A binder for this site on an archaeal cytidylate kinase has to satisfy several kinds of chemistry at once. A helix presents greasy side chains next to acidic ones, while the neighboring strand and loops offer charges and backbone groups, which are costly to take out of water without a partner.

The target sequence is: MIKVCISGFTSSGKTTAADLVSQKLGIAHIHKSYKEYVENELEVAKFTDNASDEFVKAFDEEIKKQAAASGSCVLSTWLAPWFVEDATLRVWLYADIKIRSARWAKTYNIDLSEAEKLVLEKDQSEIKSIKRIYGIDLNDRSIFDMVINTGKIPPQECAEIICLAAKASEK

The starting design, a 64-residue minibinder, is: QSEESKRLFRLAIKYFFGEDVDEVDIKNALKIYIKILKYLLKNGPPEYREEIRKELEIVEKILQ

A model of the two together, with the target as the first chain:
Amino acid sequence: MIKVCISGFTSSGKTTAADLVSQKLGIAHIHKSYKEYVENELEVAKFTDNASDEFVKAFDEEIKKQAAASGSCVLSTWLAPWFVEDATLRVWLYADIKIRSARWAKTYNIDLSEAEKLVLEKDQSEIKSIKRIYGIDLNDRSIFDMVINTGKIPPQECAEIICLAAKASEK
Amino acid sequence: QSEESKRLFRLAIKYFFGEDVDEVDIKNALKIYIKILKYLLKNGPPEYREEIRKELEIVEKILQ
Repeated sequence: MIKVCISGFTSSGKTTAADLVSQKLGIAHIHKSYKEYVENELEVAKFTDNASDEFVKAFDEEIKKQAAASGSCVLSTWLAPWFVEDATLRVWLYADIKIRSARWAKTYNIDLSEAEKLVLEKDQSEIKSIKRIYGIDLNDRSIFDMVINTGKIPPQECAEIICLAAKASEK
Repeated sequence: QSEESKRLFRLAIKYFFGEDVDEVDIKNALKIYIKILKYLLKNGPPEYREEIRKELEIVEKILQ
């Protein structure tokens, strides 16, 4: 049984990597986002800042339920590394802020300076929310098995090394 | 064959030498790399075994 947790800051590439891992291993991809609850995805930081503790906990409990109900799976949510106790592999995806901002600018068709502002706001909102509700420090990478720089390693190779590490770590 | 084995080693080295990330735990990264090398020894093409064994020996010495 393989359970891979992929996390990272905004536009680090976690959803893309998880999709490719899911495809390569033939396993379920579990993903949820606060974007589902906003009409303007560029304002998701405001939603994060104002979400009740009860909402956040219910959101995360649903992710835990989906992970427990799935056999092998890959998760691309911020907190799966902390909540999926039987994870085979915990991966953090890193990319420089300039790279993540360029990705965000392209996705939402906005200029680079505005994208950088929004990326930082989204990351800061998540860091504050998660620290307040769970006491978890998103900047503490000690629980992760791997940190991969997606600014240097293309998506296919990133997924390939994750799949290889997951197979090597199975059981 | 030796080219595929070198490609897999290059992927693992790229991960291991991702020096732009100060938060990388070298010990955790080396432990995963050792698992990958052992997996490839057992499950990879036999013609790459000597190259993989040499790399595994080096990495295990780094961990002690």

Every structure and binding outcome here is a computed prediction, and none comes from an experiment. Substitutions are always in the binder, and any residue numbered above 64 belongs to the target. Each variant is built on, and compared with, the current lead, initially the starting design.

In that design, Arg7 and Lys14 on the binder's first helix form salt bridges with the target's Glu160 and Glu157, with Leu11 resting between them. Tyr15 lies against the target strand at Met146 to Ile148. From the second helix, Ile32 meets Asp145 and Met146, while Ile36, Tyr39 and Leu40 surround the target's Leu164.

The first variant combines I32E and I36V, and comes out far behind in the prediction. It cannot be placed reliably on the target. Glutamate would bring a negative charge beside Asp145, and valine would reach less far toward Leu164 and Ala165. Either could be responsible.

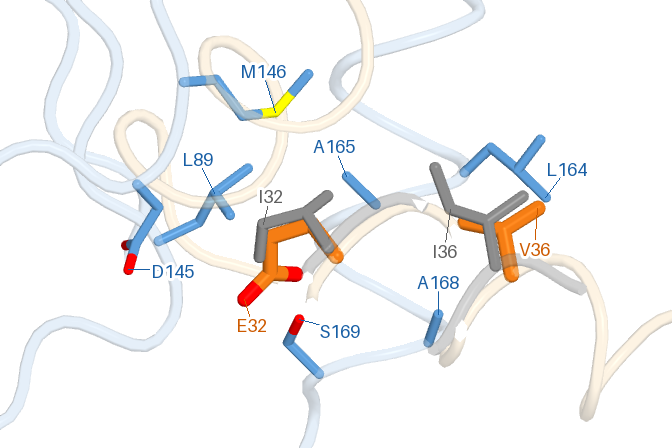
I32E and I36V laid onto the earlier pose near Asp145, Met146 and Leu164, with old side chains gray, new ones orange and target residues blue. The close-ups each come from a single predicted structure, whose polar contacts are dashed; the text counts only contacts that most of the models share.

With R7K and Y15F, predicted binding is reduced. Lys7 only grazes Glu160, where arginine made a salt bridge. Phe15 keeps contact with Met146 and Ile148 and gains Ile161, but has no hydroxyl to bond to the Val147 backbone. Both substitutions look conservative, yet each removes a polar interaction. The binder's Leu40 also leaves Leu164.

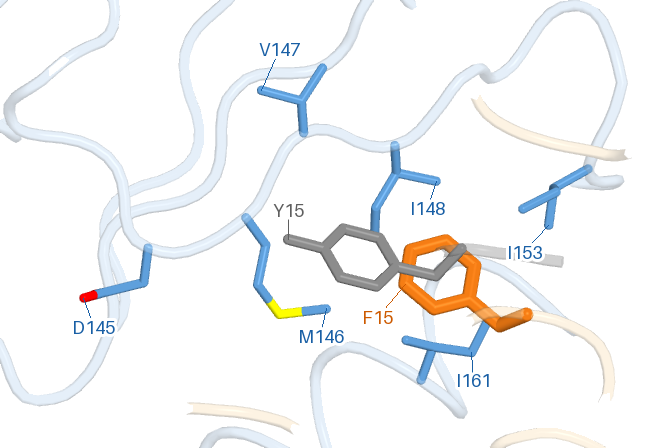
Y15F beside the target's Met146, Val147, Ile148 and Ile161.

K35R with Y39F gives a much poorer predicted binder, with no dependable binding geometry. Lys35 touched the target's Ser169, and Tyr39 covered Leu164, Lys167 and Ala168. The tyrosine hydroxyl may suit this partly polar edge, but the old contacts do not explain so large a drop.

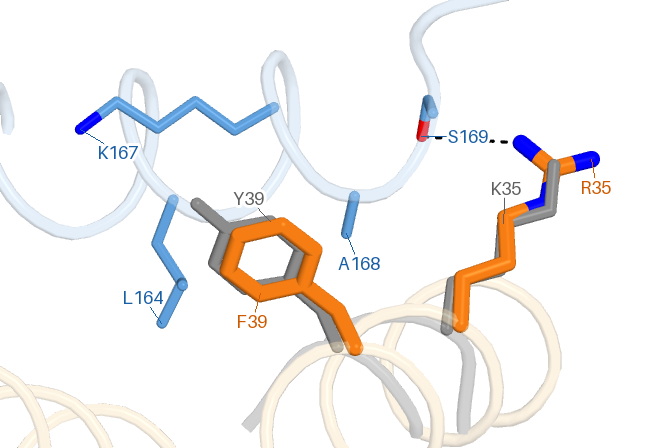
Y39F and K35R near the target's Leu164, Lys167, Ala168 and Ser169.

The modelled interface deteriorates sharply with E23M and L40K, and the prediction settles on no clear arrangement. Glu23 only brushed the target's Arg141, whereas Leu40 sat against Leu164. A charge next to that hydrophobic side chain is the likelier problem, although it is not tested alone.

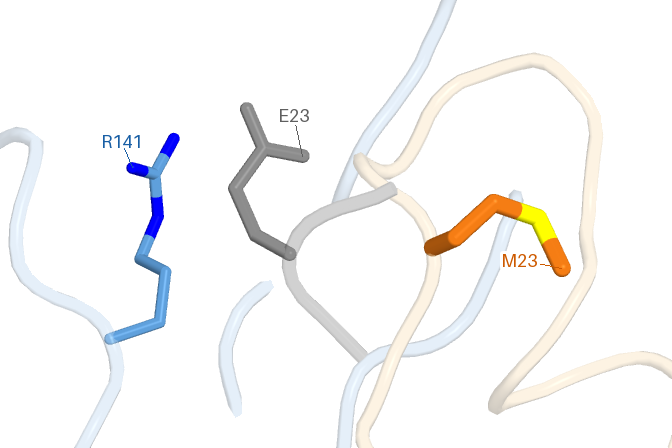
E23M laid onto the earlier pose, near the target's Arg141.

A12Y, D20F and E23Q together make the modelled interaction weaker. Tyr12 now lies against Met146 and Ile161, Phe20 against Val147, and Gln23 against Tyr94 and Val147. However, Asp20's contact with Lys152 is gone, as is Leu40's with Leu164. Touching new surface need not make up for what is given away.

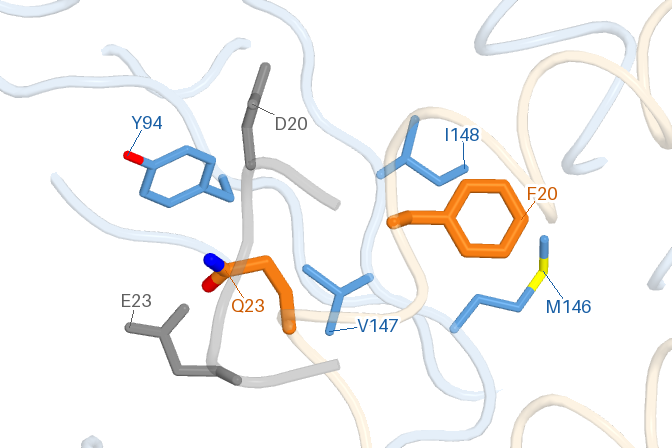
D20F and E23Q near the target's Tyr94 and Val147, with the old binder laid onto the new pose.

For V24E with I36V, predicted binding is greatly reduced, and the binder's position is left uncertain. Val24 rested on the target's Val147, a poor neighbor for a carboxylate. I36V has now appeared in two such variants, suggesting that position 36 needs its reach, though both also introduce a glutamate.

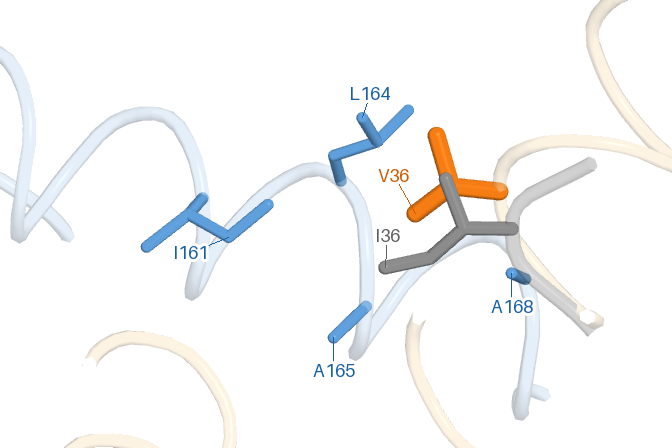
I36V laid onto the earlier pose, facing the target's Leu164 and Ala165.

L8A plus K35R comes out behind in the prediction. Ala8 sits against Leu164, which leucine scarcely reached, and Arg35 adds contact with Ala168 and a hydrogen bond to Ser169. Once again, Leu40 loses Leu164. Since arginine fits at position 35 here, the earlier loss of a clear pose may owe more to Y39F or to that combination.

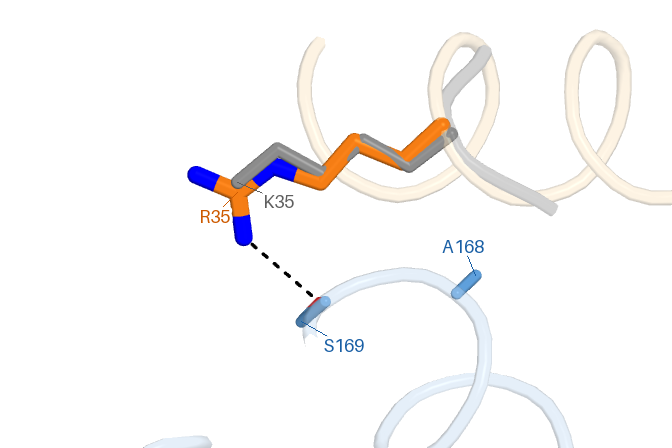
K35R beside the target's Ala168 and Ser169.

A variant carrying Y15T and V24L is a poorer predicted binder. Threonine touches Ile153 and Ile161 but gives up tyrosine's hold on the strand, including the backbone hydrogen bond. Leu24 finds no lasting partner in place of Val147. The binder's Phe16 picks up Met146, apparently too little compensation, and Leu40 slips off Leu164.

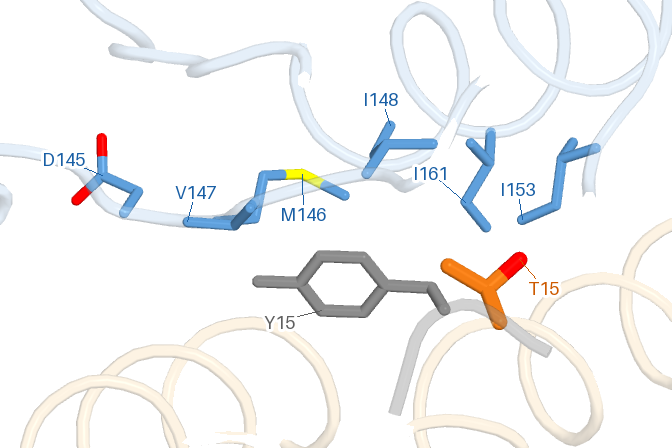
Y15T among the target's Met146, Val147, Ile153 and Ile161.

K27R and I32A leave the modelled interaction far weaker, without a trustworthy pose. Lys27 had no consistent contact with the target, so suspicion falls on position 32, where alanine's lone methyl group would probably leave a gap over Asp145 and Met146.

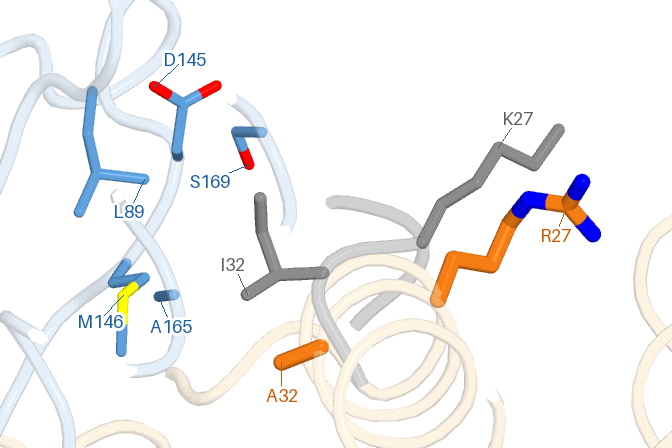
I32A and K27R laid onto the earlier pose, with the target's Asp145 and Met146.

Predicted binding is reduced by R7Q with L11M. Methionine keeps leucine's contacts with Glu157, Glu160 and Ile161, but neutral Gln7 loses the salt bridge to Glu160. As with lysine earlier, this hints that arginine's long reach and broad charged tip suit the position. Elsewhere, Asp25 and Asn28 gain contacts while Val24 and Leu40 lose theirs.

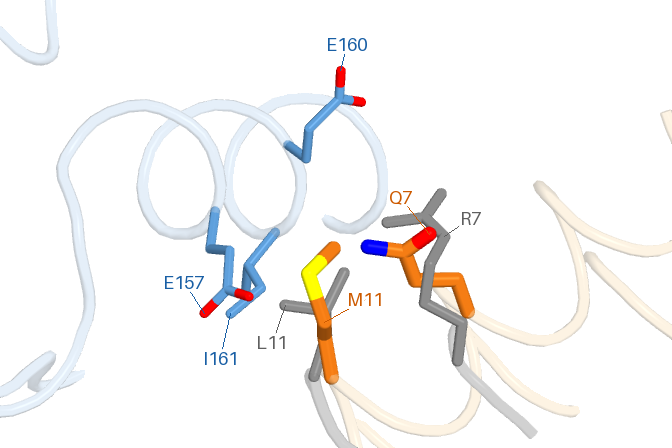
L11M and R7Q opposite the target's Glu157, Glu160 and Ile161.

With A12I and K14F, the modelled interface deteriorates. Ile12 reaches Leu164, though Leu40 no longer does. Phe14 merely skims Ile153, and the lysine's salt bridge to Glu157 is lost. A ring is probably a poor replacement for a charge facing an acidic residue.

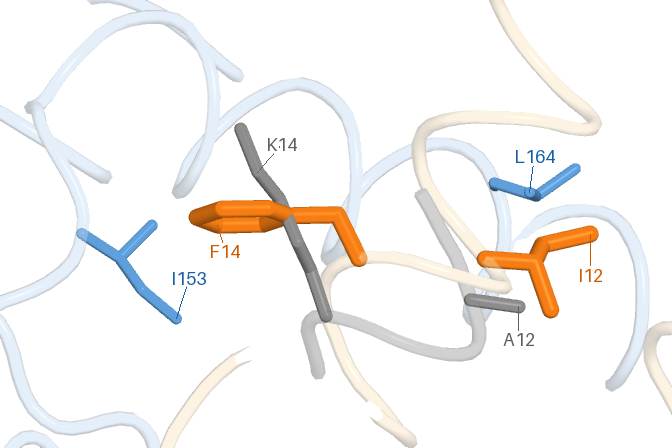
K14F and A12I near the target's Ile153 and Leu164, with the old binder laid onto the new pose.

E19Q with I36M comes out far ahead in the prediction and becomes the current lead. Glu19 had no stable partner, but Gln19 hydrogen-bonds to the backbone of Val147 and Asn149. An amide can donate hydrogen bonds as well as accept them, which a carboxylate cannot. Met36 keeps Leu164 and Ala165, and its flexible chain may fit them more comfortably. The binder's Val21 gains Asn149, while Tyr15 gives up its bond to Val147. The gain cannot be divided between the two substitutions.

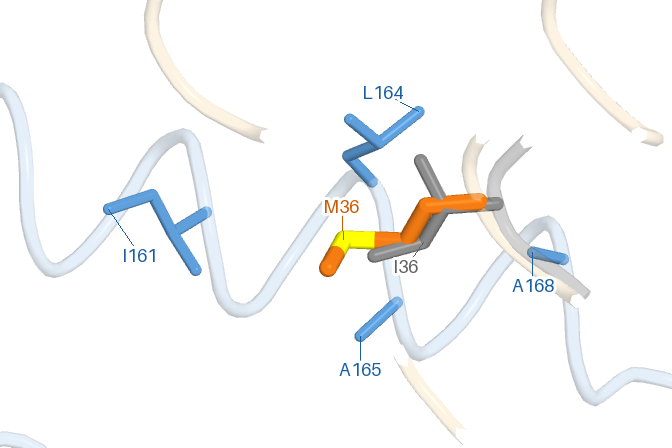
I36M against the target's Leu164 and Ala165.

R7Y, V24Q and D25V produce a much poorer predicted binder. The pose shifts, with Val25 against Arg141 and Gln24 just reaching Ser142. Tyr7 loses the salt bridge to Glu160, Lys14 loses its own to Glu157, and Leu11 leaves both glutamates. A new hydrogen bond from the Gly18 backbone to Tyr94 seems small recompense for loosening the first helix.

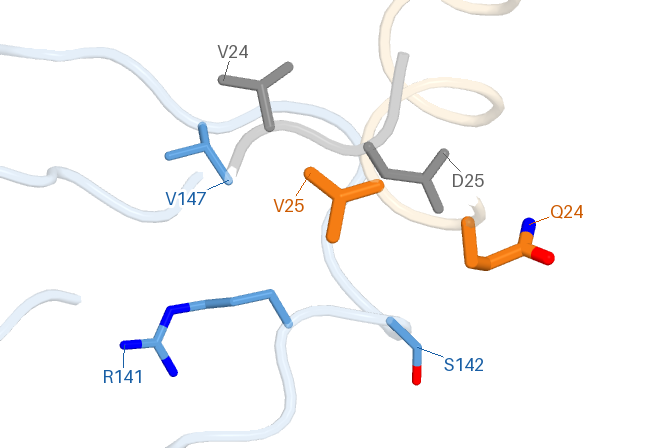
D25V and V24Q near the target's Arg141, Ser142 and Val147.

The modelled interface improves with A29Q and I32T, and both are carried forward. Ala29 hardly reached the target, whereas Gln29 lies along Met146 and Val147 and bonds to the Val147 backbone. Thr32 gives up a contact with Leu89, but keeps Met146 and hydrogen-bonds to the Asp145 backbone. Threonine is branched like isoleucine, so it plausibly fills space that alanine would leave empty, without glutamate's charge. The binder's Asp20 backbone also gains a bond to Asn149.

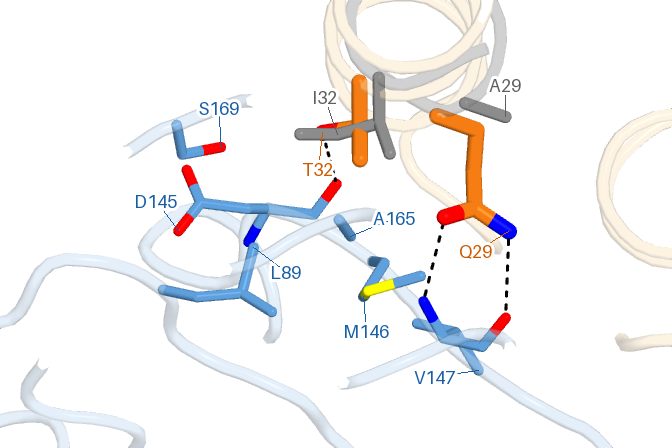
I32T and A29Q beside the target's Asp145, Met146 and Val147.

Adding E4Y, R10K and V24Q makes the modelled interaction stronger, and this variant takes over as the current lead. Tyr4 makes little contact but removes a negative charge near Glu160. Position 10 stays clear of the target. Gln24 trades valine's contact with Val147 for hydrogen bonds to the backbone of Asn139 and Arg141, and the binder's Asp22 and Asp25 form salt bridges with Arg141. A few contacts from Gln19, Asp20 and Val21 are lost. V24Q also appeared in the variant whose pose shifted, so any benefit probably depends on context, such as keeping Arg7 and Asp25.

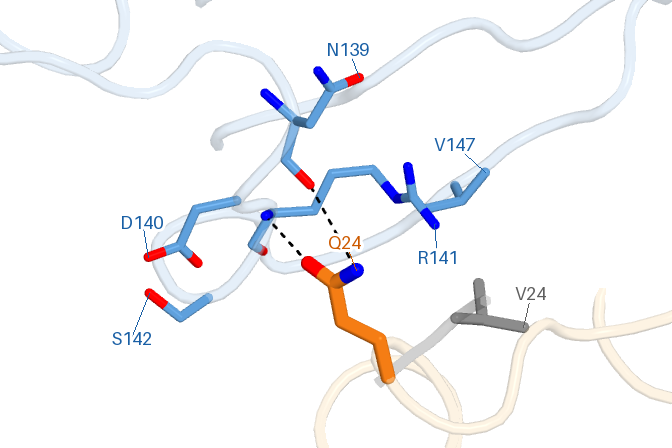
V24Q beside the target's Asn139, Arg141 and Ser142.

K14W, D22Q and M36W send the design far behind in the prediction, with no convincing placement. They remove the charges that paired with Glu157 and Arg141, and put a large, rigid ring where methionine met Leu164 and Ala165. Lost attraction and crowding are both plausible causes.

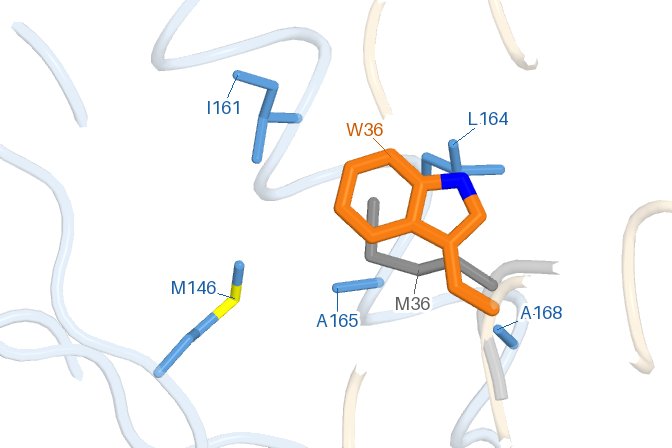
M36W near the target's Met146, Ile161, Leu164 and Ala165.

With L8V and Y15W, predicted binding is reduced. Val8 stays as peripheral as leucine was. Trp15 keeps Met146 and Ile161, adds Ile148 and bonds to the Val147 backbone. Yet Asp22 loses its salt bridge to Arg141, and Arg7 and Gln19 sit less closely against Glu160 and Asn149. The larger ring may gain locally while disturbing the wider fit.

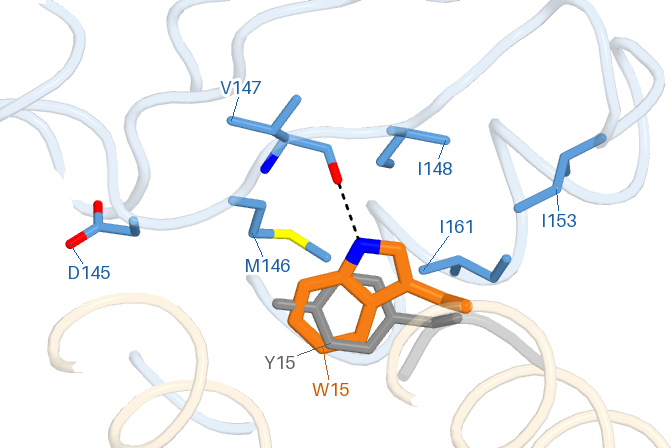
Y15W among the target's Met146, Val147, Ile148 and Ile161.

The modelled interface deteriorates severely with L11Y, N28W and T32W, and no reliable complex emerges. Leu11 fitted against Glu157, Glu160 and Ile161, Asn28 bonded to the backbone of Ser142 and Phe144, and Thr32 to that of Asp145. Bulky aromatics probably crowd these close approaches and disrupt the hydrogen bonds.

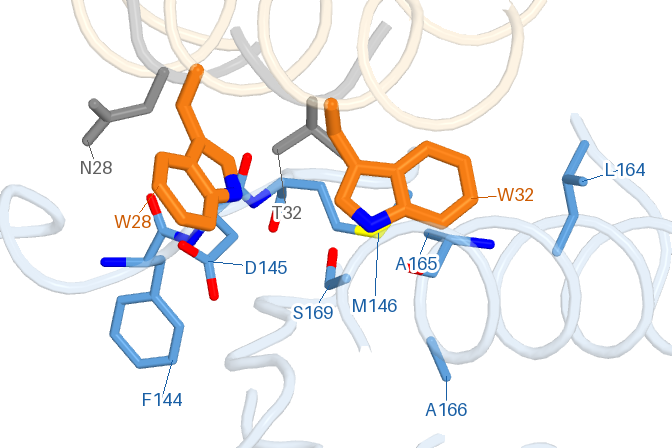
T32W and N28W laid onto the earlier pose, near the target's Phe144, Asp145 and Met146.

The best design overall therefore carries E4Y, R10K, E19Q, V24Q, A29Q, I32T and I36M. It is a far better predicted binder than the starting design, and its interface is modelled with confidence.

Its sequence is: QSEYSKRLFKLAIKYFFGQDVDEQDIKNQLKTYIKMLKYLLKNGPPEYREEIRKELEIVEKILQ

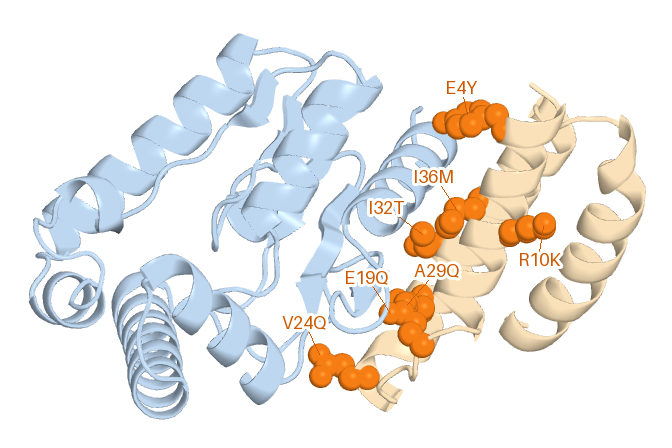
The whole final complex, with the target pale blue, the binder pale orange and side chains that differ from the start as orange spheres.

Along the target's helix, the predictions favor positive charges at binder positions 7 and 14, as arginine facing Glu160 and lysine facing Glu157. They favor moderately sized hydrophobic side chains at 11, 36 and 40, with tyrosines at 15 and 39, covering Ile161, Leu164 and their neighbors. Along the strand and loops, they favor neutral polar side chains that bond to the target's backbone: Gln19, Gln24, Asn28, Gln29 and Thr32. Aspartates at 20, 22 and 25 answer the target's Lys152 and Arg141.

The predictions disfavor removing those salt bridges, adding charge at 24, 32 or 40, and either shrinking positions 32 and 36 or filling them with tryptophan. New contacts also deserve caution when they coincide with Leu40 leaving Leu164. Because substitutions were always made together, these preferences are inferences from combinations.